A methionine just after the N-terminus of a phosphatidylethanolamine-binding protein from Mesorhizobium offers a flexible, nonpolar side chain on a strand that a binder can pair with. Here a 64-residue minibinder occupies that site. The structures are modeled, so every effect on binding is a prediction and not a measurement.

Target sequence: MMFASPAFDNDAVVPRRYTCGGEDVSPPFKWQGAPEGTKSFALTCHDPDAPSGTFFHWAIFDIPSSQLQLAERLPRTETFADGTKQAVNDFGRIGYAGPCPPKGHGIHHYHFRLFALDVDHLDLDKADCRQVQVALQAHILAFTEIVGCFQR

Starting binder sequence: QRKKDKVIMIYSYNKGDYMLKFYFDADSKIVKIESKGKKFSKKEIKKQAKKAIKLAKEFQKSLK

Computed backbone of the complex, before any changes:
């Protein structure tokens, strides 16, 4: 399964507009070549470098198998018209919150993971990112990761 | 951390708990291959590399 962001390369700096230093909007992603039997997609963003341990910035799930991209600047809503859902992130907000590492803490690595799943729904409501991560584990057909870097 | 490894797209092939990854540059060239869990056979790597390269050329056009 092929995965990319039109906005940044793997191991590159996340553009400021997708961070707390800018507009704090979600980045765009594209993918293709999911395994046969894929019924939905999920995408997560986590920072393993946070002082408190692994920090989840985003989980978007129940993405229809016909959908092969995410536009930038997705609305911060729990449910989309197509059945796509977003979890509560570790800031306590629905949807995406960008890189916001403590000033002087050094470079943080933001892992954007795309999952192809063998179910159409995870059957989660008002979930946080960790609940999404647990629920998807048994259903993974493939996953691909792009890493972005950021520091203040 | 080195600029020589500008990777614009990553392809994964999953088989059970095992994973094979191909890292692609802006010319749709493989610049890195990784595996997790077990060592894949040369035949399997070659097969998956052909699929990944074909997809990379089509997919890169969609990123413009």
């Amino acid at each position: 399964m092929m995965f990319a962001s039109p906005a940044f390369d793997n191991d590159a700096v996340v553009p400021r507009r997708y961070t707390c230093g800018g507009e704090d909007v979600s980045p765009p992603f594209k993918w293709q070549g999911a395994p046969e039997g894929t019924k939905s997609f999920a995408l997560t963003c986590h920072d393993p470098d946070a002082p408190s341990g692994t920090f989840f910035h985003w989980a978007i799930f129940d993405i229809p198998s016909s959908q092969l991209q995410l536009a930038e600047r997705l609305p911060r809503t729990e449910t989309f018209a197509d059945g796509t859902k977003q979890a509560v992130n570790d800031f306590g907000r629905i949807g995406y919150a960008g890189p916001c590492p403590p000033k002087g803490h050094g470079i943080h690595h933001y892992h954007f993971r795309l999952f192809a799943l063998d179910v159409d729904h995870l059957d989660l409501d008002k979930a946080d990112c960790r609940q999404v991560q647990v629920a998807l584990q048994a259903h993974i057909l493939a996953f691909t990761e792009i890493v972005g870097c950021f520091q203040r | 951390q080195r600029k020589k490894d500008k990777v614009i797209m990553i392809y994964s092939y999953n088989k059970g708990d095992y994973m094979l990854k191909f890292y692609f540059d802006a010319d749709s060239k493989i610049v890195k291959i990784e595996s997790k869990g077990k060592k894949f056979s040369k035949k399997e790597i070659k097969k998956q590399a052909k699929k990944a390269i074909k997809l990379a050329k089509e997919f890169q056009k969609s990123l413009k």

That methionine is the target's M2, and binder residues M9, Y11, F24, L55 and F59 gather around it. The binder's first strand makes backbone hydrogen bonds from V7, I10 and S12 to the target's N10, F3 and M1, respectively, while its helix covers target residues K30 to Q32. Each design adds mutations to the best design so far and is compared with it.

Design 1 combines V7Y, F24E and F59Y and is a much poorer predicted binder. No reliable pose emerges, so only the original contacts can guide us. V7 lies against target N10, F24 against M2, and F59 across M2 to A4 and K30 to W31 and Q32. A charge beside the methionine or a hydroxyl in the phenylalanine's pocket could be costly to bury.

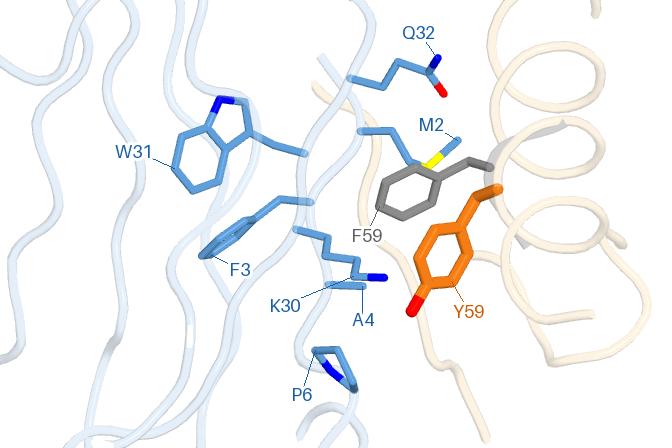
F59Y, overlaid on the earlier pose near target M2, A4 and K30 to Q32, with the old side chain gray, the new one orange and target residues blue. Each close-up shows one of several predicted models, with close polar atoms joined by dashes; the text counts only contacts that most of the models share.

Design 2, with D5N, I8V and N14M, is expected to enhance affinity. N14 touched target A142 and hydrogen-bonded to the backbone of F143. Methionine gives up that bond but lies along I140, A142 and F143, a nonpolar stretch that plausibly suits it. Position 5 stays clear of the target and position 8 only grazes it, making N14M the likeliest contributor, though it is not tested alone. All three mutations are kept.

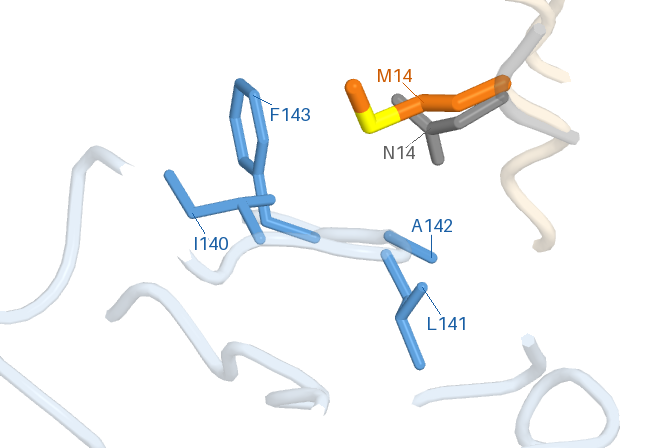
N14M beside target residues I140 to F143.

K6R, M9A and K51E leave predicted binding about the same in design 3. Arginine forms a salt bridge with target D9, which lysine only brushed, and alanine still reaches M2. Position 51 has no lasting target contact. A gain and a loss might cancel, or each effect may be small. Design 2 remains the best design so far.

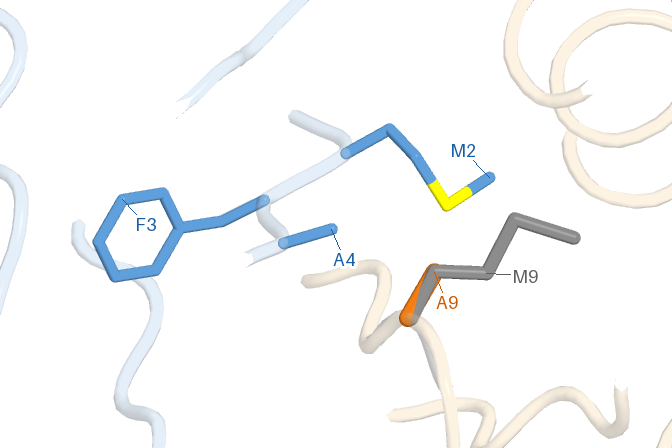
M9A next to target M2, F3 and A4.

Design 4 introduces M9Y, F59L and L63H, which are expected to reduce affinity sharply. The complex cannot be modeled with confidence. Tyrosine may crowd target M2, leucine may underfill the broad pocket of F59, and histidine brings polarity to where L63 meets target A4 and K30.

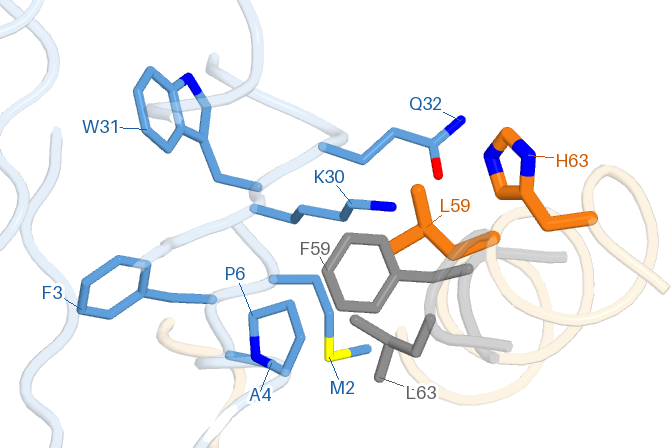
F59L and L63H, superimposed on the earlier pose near target A4 and K30 to Q32.

With I10Q, S12T and A52S, design 5 is a far poorer predicted binder and has no dependable pose. I10 ordinarily rests against target N10 and T144, and S12 hydrogen-bonds to T144 and the F143 backbone. Glutamine would weaken the nonpolar contact, while threonine's extra methyl group might disturb the serine's bonding geometry. A52 makes only glancing contact with target M2.

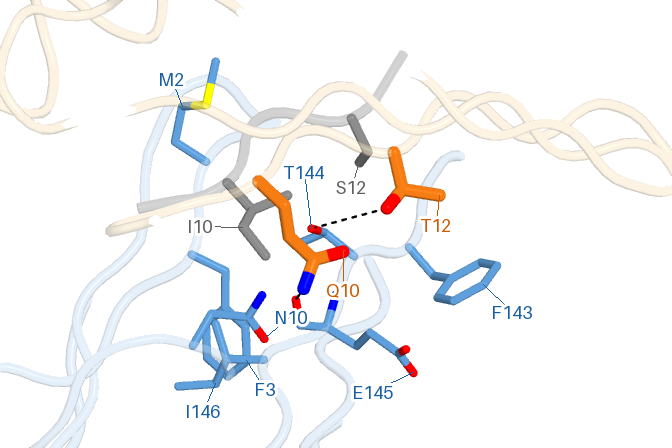
I10Q and S12T near target F3, N10, F143 and T144.

A large drop in affinity is expected from K6R, M9L and S12T in design 6. Again the binder finds no convincing placement. K6R was tolerated in design 3, which directs suspicion to the branched leucine beside target M2 or to the threonine. S12T is shared with design 5, suggesting, without proving, that there is little room between target M1, F143 and T144.

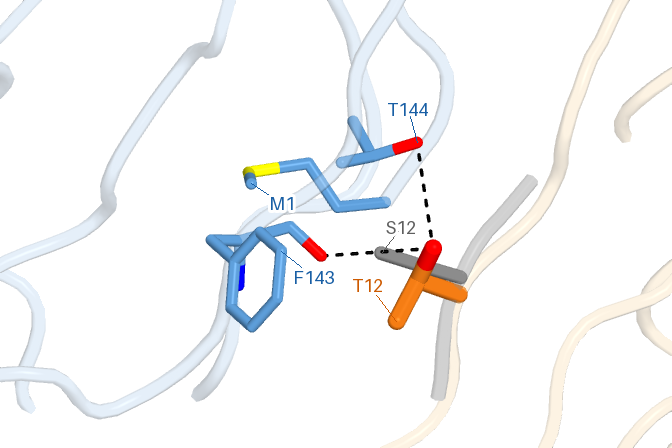
S12T with target M1, F143 and T144.

Design 7 carries I10Y, E58Y and S62D and is a much poorer predicted binder. Its pose is uncertain. A tyrosine ring may not fit where isoleucine sits between target N10 and T144. The helix changes too: E58 only skimmed target Q32, but S62 made a backbone hydrogen bond to K30. Their separate effects cannot be resolved.

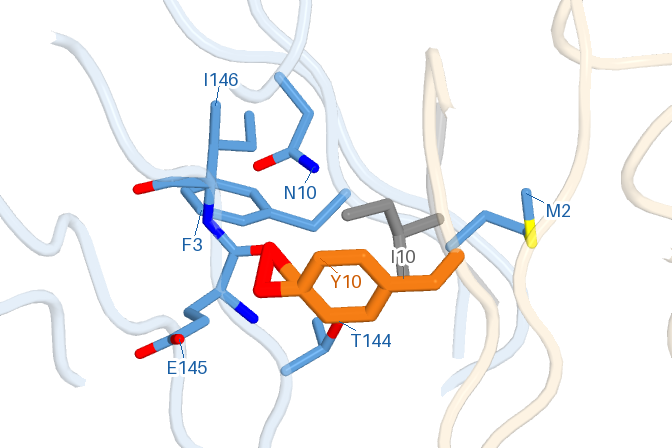
I10Y among target F3, N10, T144 and I146.

In design 8, L55I, F59W and L63F are expected to reduce affinity greatly. All three preserve nonpolar character, yet no trustworthy complex results. The original residues form a row over target M2, A4 and K30 to Q32. Two larger side chains and a beta-branched one probably spoil that fit, since equally greasy residues can differ considerably in shape.

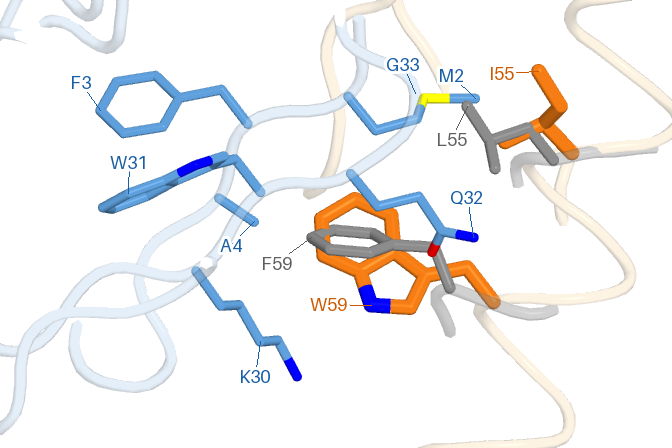
F59W and L55I facing target M2, A4 and K30 to G33.

Y11Q, L55Q and A56P make design 9 a far poorer predicted binder. The modeling settles on no clear pose. Y11 had covered target M1 and M2, and L55 had touched M2 and Q32, so the glutamines would replace part of the methionine's hydrophobic surroundings with amides. Proline, which lacks a backbone NH, may also break the helix.

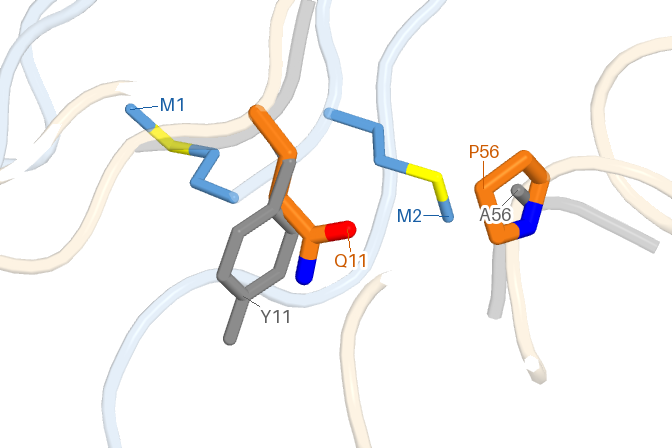
Y11Q and A56P near target M1 and M2.

Design 10, containing K6L, M14Q and F24H, is expected to reduce affinity substantially. Leucine only grazes target D9, as lysine did, and histidine still meets M2, though with a more polar ring. Glutamine touches target L141 and A142 but loses methionine's contacts with I140 and F143. Elsewhere, I10 loses its contact with target T144, S12 its hydrogen bond to T144, and Y11 its contact with M1. The mutations seem to loosen the binder's whole first strand.

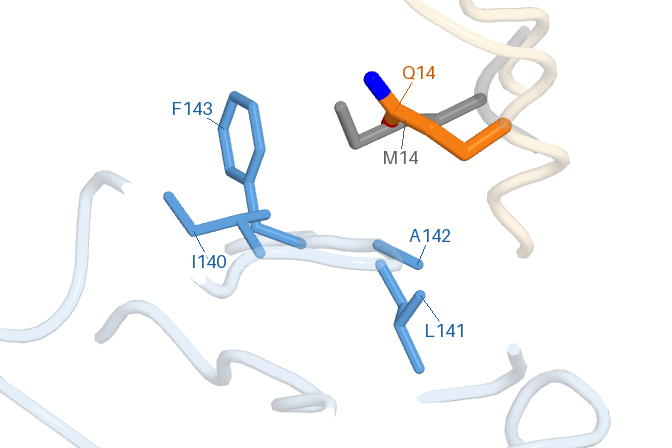
M14Q alongside target I140 to F143.

Expected affinity is essentially unchanged by M9A, I10V and D25N in design 11. Valine keeps the backbone bond to target F3 and the contacts with N10 and T144, and adds I146. Alanine still touches target M2, L55 now reaches G33, and position 25 stays off the interface. Valine probably fits because it shares isoleucine's branched, strand-favoring shape. Design 2 is retained.

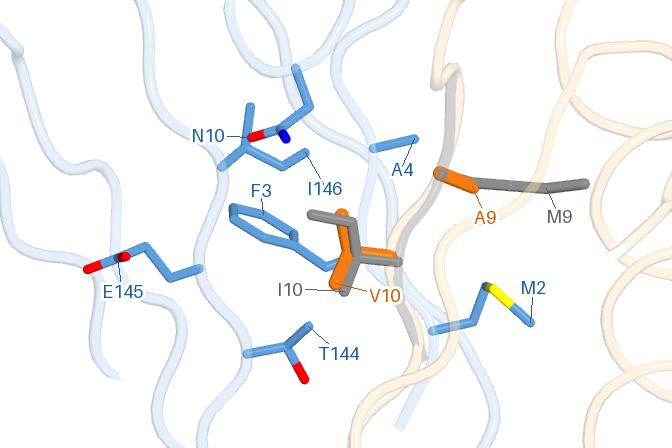
I10V and M9A with target M2, F3, N10, T144 and I146.

Design 12 brings together K6R, Y23V and L55Y and is a much poorer predicted binder. It yields no credible pose. Tyrosine may be too large for leucine's place against target M2 and Q32. Y23 hardly reaches target N10, but shrinking it could weaken the binder's own fold.

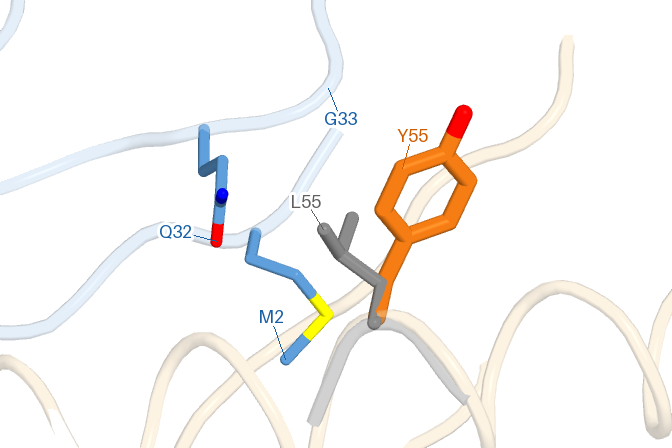
L55Y near target M2, Q32 and G33.

Design 13, with K6R, Y18K and M19L, is a better predicted binder. Arginine again forms a salt bridge with target D9, leucine takes over methionine's contact with F143, and position 18 makes no sustained contact. Charge pairing may help, as may a less flexible side chain against the aromatic ring. However, the same bridge came with no net gain in design 3, and the contacts do not single out a cause. This becomes the best design so far, with all three mutations carried forward.

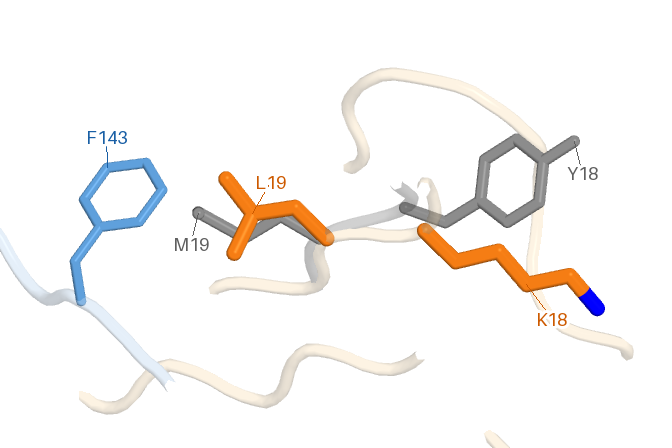
M19L and Y18K, with target F143.

R6E, M9F and F59Y are expected to reduce affinity steeply in design 14. No binding mode is well supported. Glutamate would turn the salt bridge with target D9 into a repulsion, and phenylalanine adds bulk beside M2. F59Y, also present in design 1, again places a hydroxyl in a largely nonpolar pocket, although neither design isolates its effect.

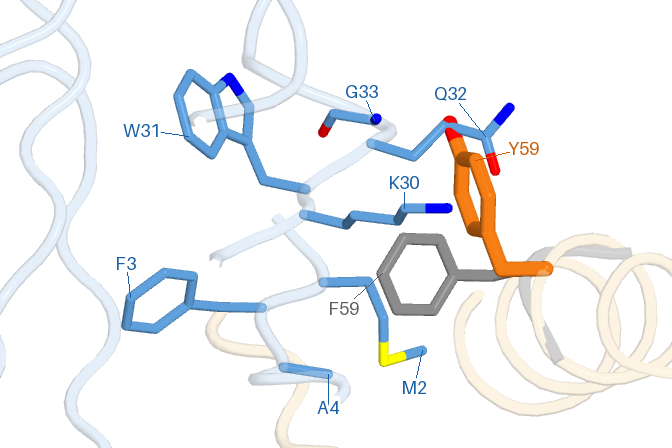
F59Y, overlaid on the earlier pose near target M2, A4 and K30 to G33.

Design 15 has M9A, S62N and K64R and is a comparable predicted binder. Alanine keeps touching target M2, and asparagine preserves the backbone hydrogen bond to K30. Position 64 remains free, while L63 gains a contact with target P6. A third even result with M9A suggests that a long side chain is unnecessary there. Design 13 stays in place.

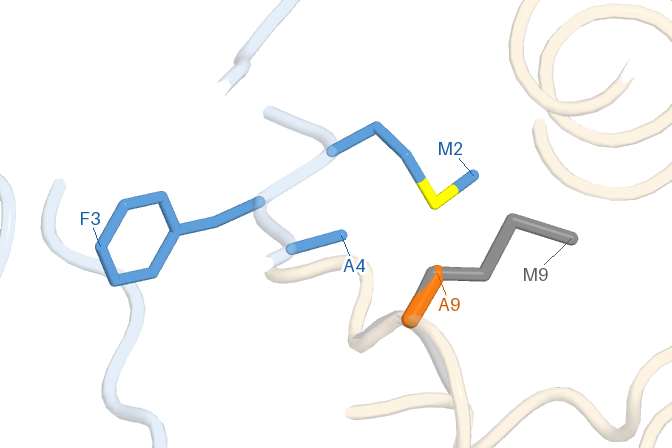
M9A beside target M2 to A4.

Design 16, with I33T, S62N and K64R, is a poorer predicted binder. It adopts a different pose, in which N62 no longer bonds to target K30. Neither position 33 nor position 64 holds a target contact before or after. Because design 15 tolerated the other two mutations, I33T is the suspect, perhaps acting through the packing of the binder's third strand.

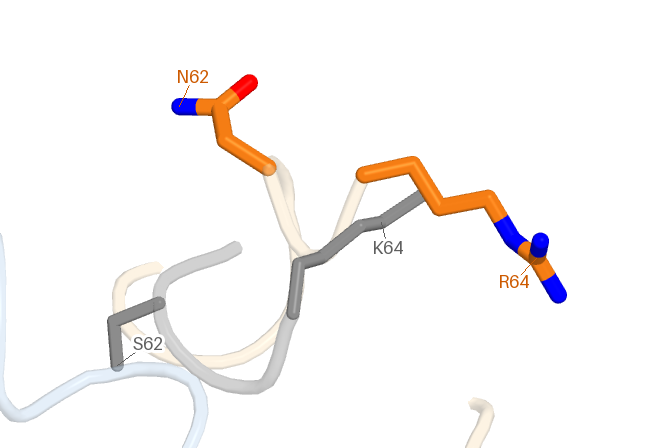
S62N and K64R, with the old binder overlaid on the new pose and no target residue near enough to draw.

A49E, S62N and K64R are expected to make little difference to affinity in design 17. N62 has the backbone bond to target K30, R64 lightly brushes that lysine, and position 49 stays away from the target. This second tolerated use of S62N and K64R strengthens the case against I33T. These mutations are not kept.

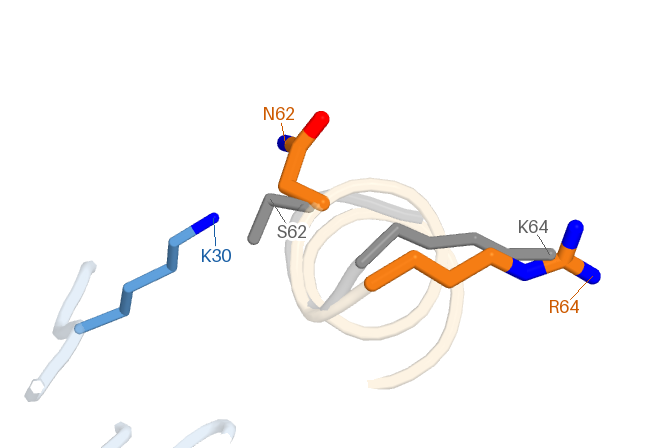
S62N and K64R beside target K30.

The best design overall is design 13, a better predicted binder than the starting sequence, with a confidently modeled interface. It carries D5N, K6R, I8V, N14M, Y18K and M19L.

Its sequence is: QRKKNRVVMIYSYMKGDKLLKFYFDADSKIVKIESKGKKFSKKEIKKQAKKAIKLAKEFQKSLK

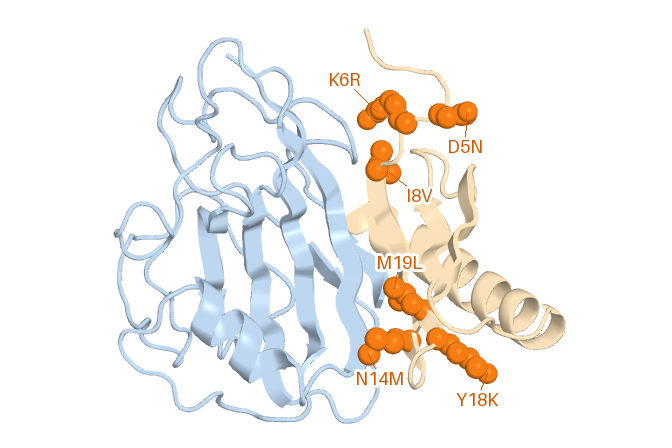
The whole final complex, with the target pale blue, the binder pale orange and side chains that differ from the start shown as orange spheres.

For this target, the predictions favor a binder strand paired with the target's N-terminal strand and a nonpolar enclosure around its M2. Binder residues Y11, F24, L55 and F59 are best preserved in both size and character, with L63 against target A4 and K30. Along the strand, V7 meets target N10, position 9 accepts methionine or alanine, position 10 accepts isoleucine or valine, and position 12 favors serine for its hydrogen bonds to target F143 and T144. At the edges, the favored combination places methionine at 14 and leucine at 19 over target F143, and arginine at 6 opposite target D9.

The predictions argue against polar or bulkier replacements around target M2, large residues at binder position 10, threonine at 12, a negative charge at 6, and changes that may unsettle the binder's fold, such as A56P or I33T. Since the mutations come in groups, these preferences are inferences from recurring patterns and contacts.